Point mutations in an antibody Fv designed against a DUF4258 protein

The target is a DUF4258 domain-containing protein from Planctomycetia, and the sequence used may represent a single domain of it.

Target sequence: MWRRIIWNEEIGGNVEHIDDHGLTVEDIEHVLAHCESEGVSHSSGQPCVFGYTPEGVYIIVVYEVVDEDRIYPVTAYEVPEP

The site is strongly acidic. It comprises V15, E16, D19, D20, V25, E26 and E29 in helices, and W7, E9, E10, I11, G22 and T24 in loops. The binder is an antibody Fv whose residues are marked HC (heavy chain) or LC (light chain); unmarked residues belong to the target. Numbering runs sequentially along each chain.

Starting design: VH: QVQLQESGPGLVKPSETLSLTCTVSGFSVTSGFLHWVRQAPGKGLEWLGVILFRGGTYYNTPFTSRLTISVDTSKNQFSLKLSSVTAADTAVYYCARTIRRAFDHWGQGTLVTVSS VL: EIVLTQSPDFQSVTPKEKVTITCRASQSVDNNLHWYQQKPDQSPKLLIKHASTLESGIPSRFSGSGSGTDFTLTINSLEAEDAATYYCQQKSGYTITFGQGTKLEIK

This is the structural model for those sequences.
Amino acid sequence: MWRRIIWNEEIGGNVEHIDDHGLTVEDIEHVLAHCESEGVSHSSGQPCVFGYTPEGVYIIVVYEVVDEDRIYPVTAYEVPEP
Amino acid sequence: QVQLQESGPGLVKPSETLSLTCTVSGFSVTSGFLHWVRQAPGKGLEWLGVILFRGGTYYNTPFTSRLTISVDTSKNQFSLKLSSVTAADTAVYYCARTIRRAFDHWGQGTLVTVSS
Amino acid sequence: EIVLTQSPDFQSVTPKEKVTITCRASQSVDNNLHWYQQKPDQSPKLLIKHASTLESGIPSRFSGSGSGTDFTLTINSLEAEDAATYYCQQKSGYTITFGQGTKLEIK
Repeated sequence: MWRRIIWNEEIGGNVEHIDDHGLTVEDIEHVLAHCESEGVSHSSGQPCVFGYTPEGVYIIVVYEVVDEDRIYPVTAYEVPEP
Repeated sequence: QVQLQESGPGLVKPSETLSLTCTVSGFSVTSGFLHWVRQAPGKGLEWLGVILFRGGTYYNTPFTSRLTISVDTSKNQFSLKLSSVTAADTAVYYCARTIRRAFDHWGQGTLVTVSS
Repeated sequence: EIVLTQSPDFQSVTPKEKVTITCRASQSVDNNLHWYQQKPDQSPKLLIKHASTLESGIPSRFSGSGSGTDFTLTINSLEAEDAATYYCQQKSGYTITFGQGTKLEIK
């Protein structure tokens, strides 16, 4: 069970990638904490979660497991509701 | 709903530090990239710098030695300090937010005059 | 640093005419080029994001086009209220630059 989310604010890091999709750190942290479902990304094989942002947008969050305490969100974007 | 509002002294003496605060409502200061932009009278927009989600900062090159941007999450505010000001720093100062690289919300602006 | 150069600096125009403003980037910004309108004593207002996407609440007479280095803002049938200064903007990494501005006046 993870307890920390890693954010990289350097150029090319995940903060820039999230911003490119019009999402915020708060959106990602909310969905990670209150996800509707979990899965595995078909295209990358990485773990993912699905849920609503505080604004009601349904998104996928694809992440890496860094260690037993830490995860690294790789990307996130809006997807069709189930 | 989403609002940004600048506050601070309208007059600053040369060589002193210009200090402004932006109060944010309708969203958290940790939600999005928060910027300072200024506009000298009759001139164009000049980007000063940004503070990121985790408090990292990036400054426009001419300002790297004089500019500090900081955040106070408990007050939902972020701030500008510009040291060693001259008359060239007289401008309207805006705080603003970007989402997906575009400025979607701006403060109303506050004029700061540098004069003895 | 990516420099944005707008053209023209100033234009005096007649209502109902088509107006074209250009922005050239010193290197490719893909579609990450945004347009703002600023009326006197007001904050800038976002018009067009990502080269061609009209911001909500903006009249359809405004449109944007281009990619890479060459971008155009078009006002298809100018109205008197469109007298303002227009800026293009890009973000590369975390660094932001603006064009120098294009001022439109009504004849």

At the start, CDR-H2 and LC Y94 gather around E9, HC F33 rests against V15 and D19, and HC S31 hydrogen-bonds to E26. Salt bridges join HC R101 to D20 and LC K91 to D19. Each mutant is compared with the parent, meaning the best design up to that point. All interfaces are predicted, and every change in binding is computed from them rather than measured.

(1) The mutation I to R at position 99 of HC, in CDR-H3, ranks better than the starting design. The isoleucine lies against T24 and the arginine does the same, while LC K91 loses its salt bridge to D19. These contacts do not explain the gain, although added positive charge may suit so acidic a surface. The mutant becomes the parent.

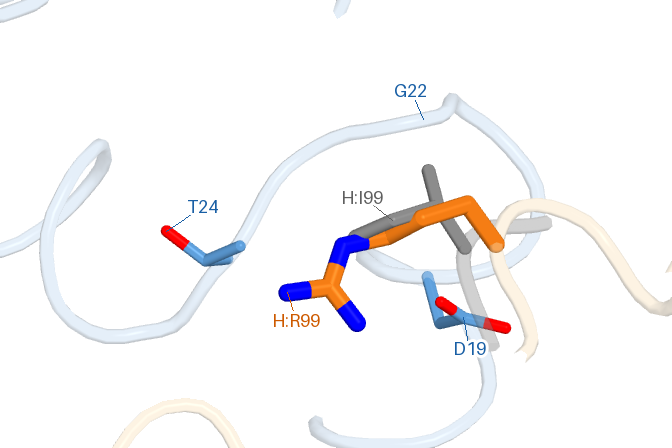
HC position 99, with the old I in gray, the new R in orange, and target residues D19, G22 and T24 in blue. Here and below, any dashes link polar atoms that lie close in one sampled model; the text goes by what most predictions agree on, which may be fewer bonds.

(2) With L to T at position 52 of HC, in CDR-H2, predicted affinity falls sharply. The leucine sits against E9, whereas the mutant cannot be placed reliably on the target. A shorter, more polar side chain may fail to reproduce that packing. The parent is retained.

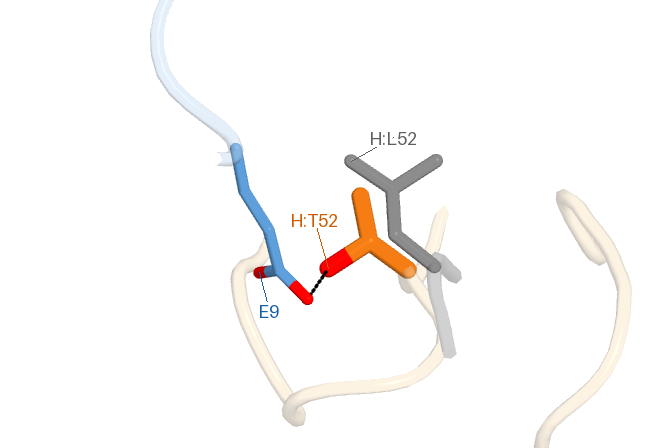
L to T at position 52 of HC, shown with target residue E9.

(3) Changing R to N at position 100 of HC, in CDR-H3, gives a mutant that is far inferior by the score. In the parent, this residue makes a main-chain hydrogen bond with the D19 backbone, while its side chain bonds to the D20 backbone and leans on H21. Asparagine is shorter and uncharged, but the modelled complex is too uncertain to show what is lost. The mutation is dropped.

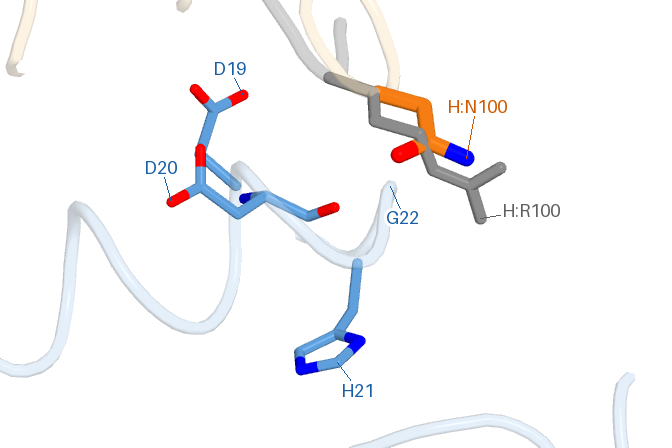
R to N at position 100 of HC, beside target residues D19, D20, H21 and G22.

(4) The mutant with R to A at position 100 of HC comes out ahead in the prediction. Alanine keeps the main-chain bond to D19 and gives up the arginine's contacts with D20 and H21. Meanwhile, HC R101 settles against D20, and LC K91 forms salt bridges with D19 and D20. The arginine side chain thus appears dispensable, and a methyl group may leave neighbouring cations room to reach the aspartates. HC A100 is carried forward.

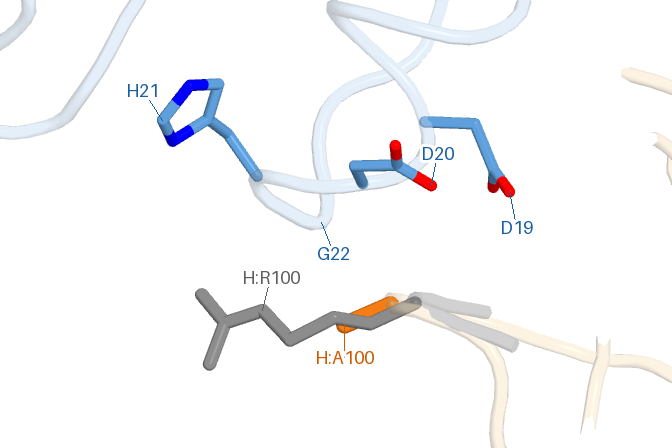
R to A at position 100 of HC, with D19, D20, H21 and G22 of the target.

(5) Mutating A to F at position 100 of HC produces a design that underperforms heavily in silico. The parent's main-chain bond to D19 gives way to a complex with no dependable geometry. The rigid ring may be hard to accommodate where the two backbones meet, though size alone cannot explain why arginine is tolerated and asparagine is not. Alanine stays.

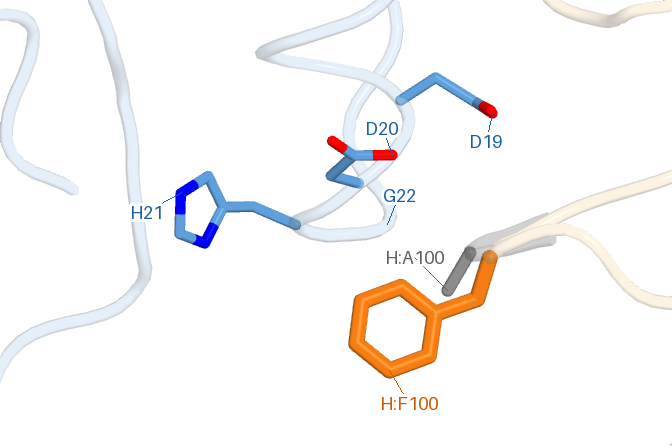
A to F at position 100 of HC, near target residues D19, D20, H21 and G22.

(6) For F to S at position 53 of HC, in CDR-H2, predicted affinity rises. The phenylalanine touches W7, E9, V15 and V25, and its backbone hydrogen-bonds to E9. Serine preserves that bond and the V25 contact. HC R54 now lies against W7 and HC S31 against T24, although HC R101 loses its packing with D20 and LC K91 its salt bridge to D19. Removing the ring plausibly lets adjacent residues fit more closely. This mutant is the new parent.

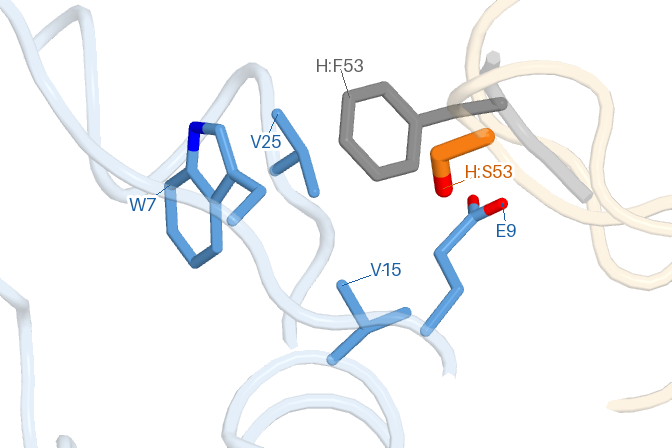
F to S at position 53 of HC, among target residues W7, E9, V15 and V25.

(7) The mutation Y to T at position 58 of HC, in CDR-H2, ranks worse than the parent. Tyrosine hydrogen-bonds to the E9 backbone, whereas threonine makes no consistent contact, probably because it is too short. LC Y94 also loses its bond to the E16 backbone. The parent is unchanged.

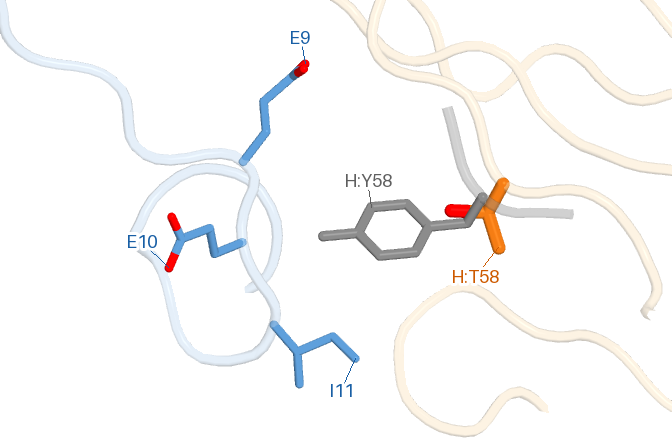
Y to T at position 58 of HC, with target residues E9, E10 and I11.

(8) With Y to F at position 58 of HC, the mutant comes out behind in the prediction. Phenylalanine keeps the ring but cannot bond to the E9 backbone, and it only grazes E9 and I11. Together with the threonine result, this suggests that the position needs both a hydroxyl and the reach to deliver it. Tyrosine is kept.

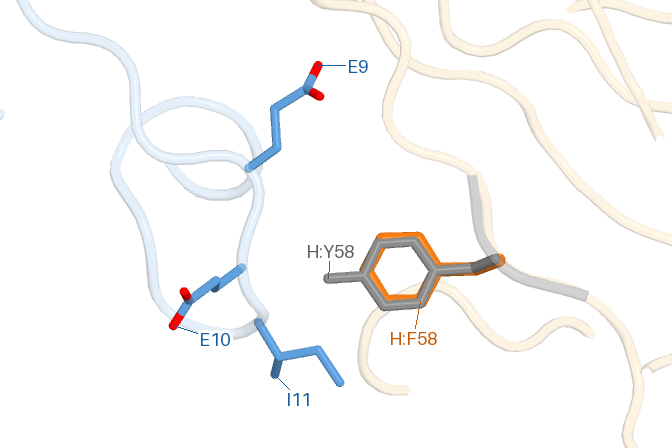
Y to F at position 58 of HC, alongside E9, E10 and I11 of the target.

(9) The mutation L to T at position 52 of HC recurs, now in a parent carrying HC A100 and HC S53, and ranks far worse. Threonine replaces the leucine's packing against E9 with a hydrogen bond, and HC R101 regains packing with D20. However, HC S53 loses both its E9 bond and its V25 contact, and HC T30 loses a hydrogen bond to E26. The new polar contact seems to come at the expense of the surrounding network. Leucine remains.

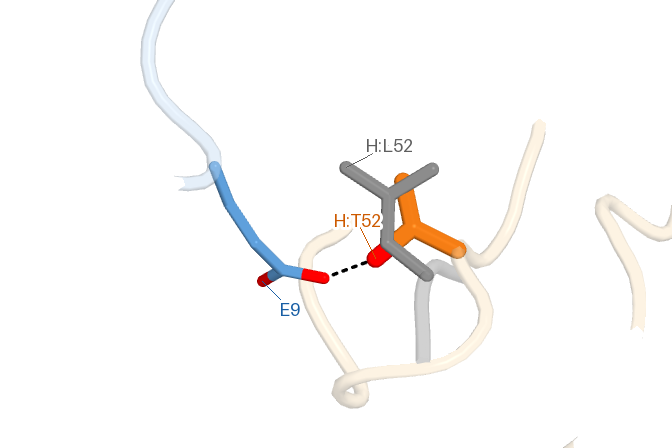
L to T at position 52 of HC, next to E9 of the target.

(10) Changing G to H at position 55 of HC, in CDR-H2, leaves predicted affinity about the same. Both residues make only glancing contact with E9, so the position appears to have room for a side chain without profiting from this one. The parent keeps its glycine.

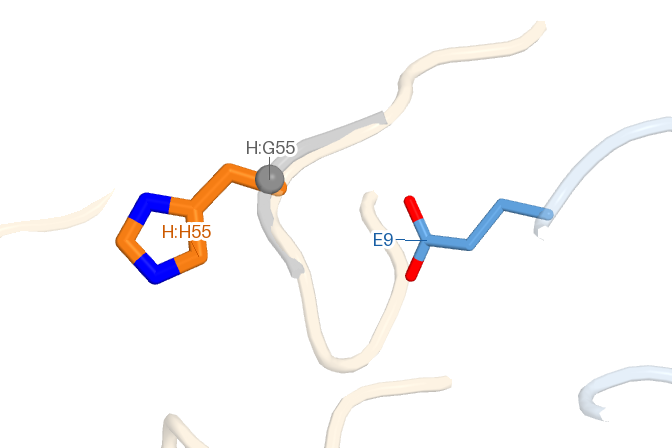
G to H at position 55 of HC, shown with target residue E9.

(11) The mutant with Y to N at position 94 of LC, in CDR-L3, is inferior by the score. Tyrosine hydrogen-bonds to the backbones of E9 and E16 and lies against E9, I11 and E16, while asparagine merely brushes I11. HC A100 gains contacts with D19 and D20, and HC R101 gains a salt bridge to E16, but these apparently do not replace a ring that spans loop and helix. The mutation is not kept.

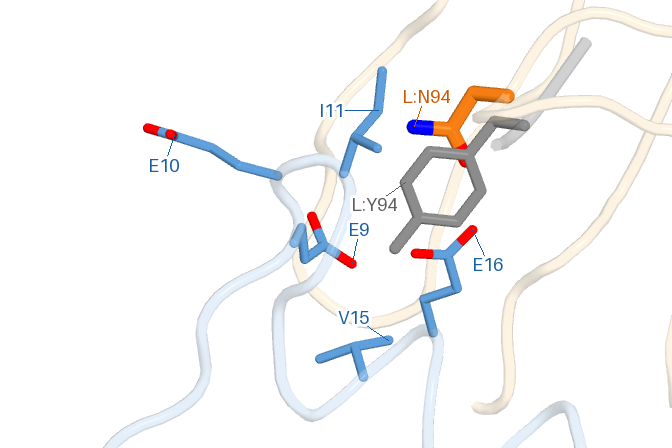
Y to N at position 94 of LC, with target residues E9, E10, I11, V15 and E16.

(12) On mutation of F to R at position 33 of HC, in CDR-H1, predicted affinity falls steeply. Phenylalanine covers V15 and D19, whereas arginine contacts only D19 and forms no salt bridge. Packing is also lost between HC S31 and T24, HC S53 and V25, and LC Y94 and E9. A new bond from HC R99 to the G22 backbone and packing of HC R101 against D20 do not compensate. Nonpolar V15 probably favors a hydrophobic partner despite its acidic surroundings. The parent stands.

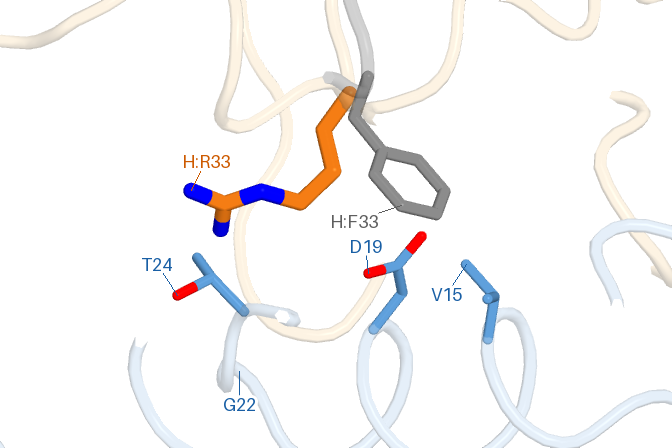
F to R at position 33 of HC, near target residues V15, D19, G22 and T24.

(13) The mutant carrying L to W at position 52 of HC comes out far behind in the prediction. Leucine packs against E9, but with tryptophan no trustworthy binding arrangement emerges. Since a smaller polar residue and a larger aromatic one both fare badly, the position probably depends on a close aliphatic fit. Leucine is retained.

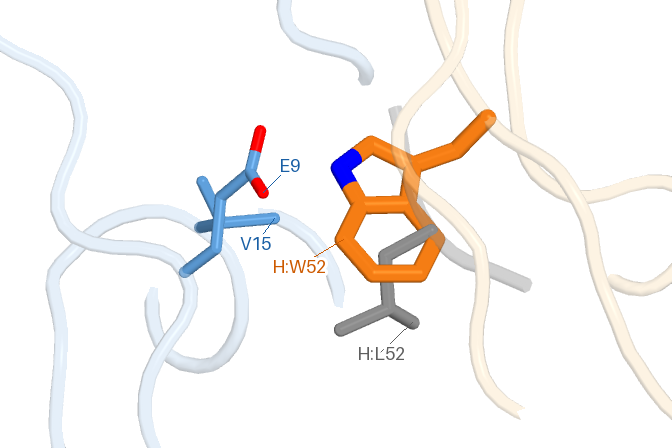
L to W at position 52 of HC, beside target residue E9.

(14) With R to H at position 101 of HC, in CDR-H3, the design underperforms the parent in silico. The salt bridge to D20 becomes a hydrogen bond. Histidine is shorter and mostly uncharged at neutral pH, which likely makes it a poorer partner for the carboxylate. Arginine stays.

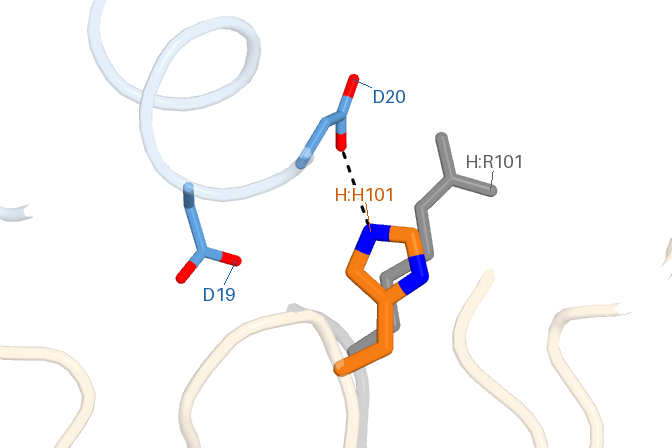
R to H at position 101 of HC, with D19 and D20 of the target.

(15) The mutation K to S at position 91 of LC, in CDR-L3, ranks worse. In this parent the lysine only skirts E16, D19 and D20, and serine has no persistent contact, although HC R101 gains a salt bridge to E16. A positive charge near three carboxylates may contribute even without a fixed pairing. Lysine is kept.

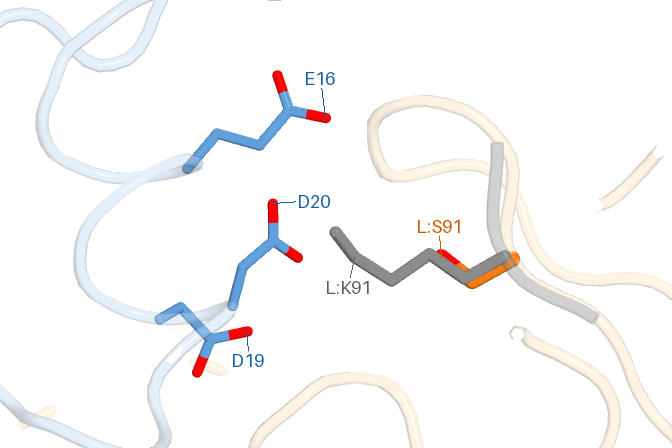
K to S at position 91 of LC, near target residues E16, D19 and D20.

The best design overall is mutant 6, which carries three HC mutations: I to R at position 99, R to A at position 100 and F to S at position 53. It ranks far better than the starting design, and its interface is predicted with confidence.

Final design: VH: QVQLQESGPGLVKPSETLSLTCTVSGFSVTSGFLHWVRQAPGKGLEWLGVILSRGGTYYNTPFTSRLTISVDTSKNQFSLKLSSVTAADTAVYYCARTRARAFDHWGQGTLVTVSS VL: EIVLTQSPDFQSVTPKEKVTITCRASQSVDNNLHWYQQKPDQSPKLLIKHASTLESGIPSRFSGSGSGTDFTLTINSLEAEDAATYYCQQKSGYTITFGQGTKLEIK

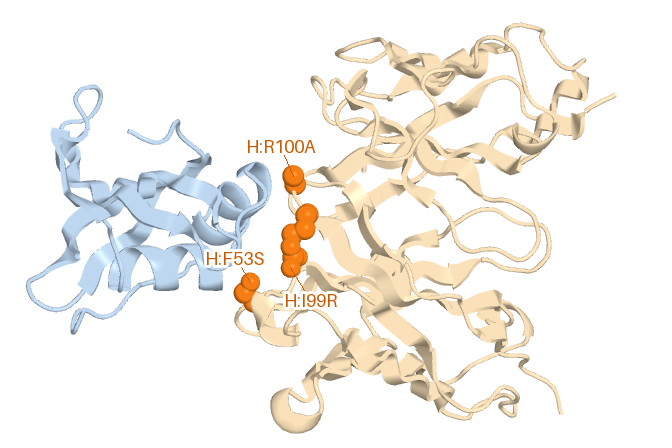
The whole final complex, with the target in pale blue, the binder in pale orange, and side chains that differ from the start as orange spheres.

The predictions favor a binder that encloses E9. HC L52 supplies aliphatic packing, the backbones of HC S53, HC R54 and HC G56 supply hydrogen bonds, and the tyrosines HC Y58 and LC Y94 reach the target's main chain. HC R54 also rests on W7 and pairs with E29, and HC T30 bonds to E26, though neither is tested by mutation. Along the helix bearing V15, D19 and D20, the preferred arrangement is a hydrophobic ring at HC 33, with long cations at HC 101 and LC 91 near the acids. Arginine is also favored over isoleucine at HC 99, for reasons the contacts leave open.

Among the residues tried, the predictions prefer small ones at two positions that bond through the backbone: serine at HC 53 and alanine at HC 100. They argue against threonine or tryptophan at HC 52, asparagine or phenylalanine at HC 100, and loss of either tyrosine or of the cations near D20. Positive charge is predicted to help only in suitable places, and is disfavored at HC 33, where it replaces the nonpolar cover over V15.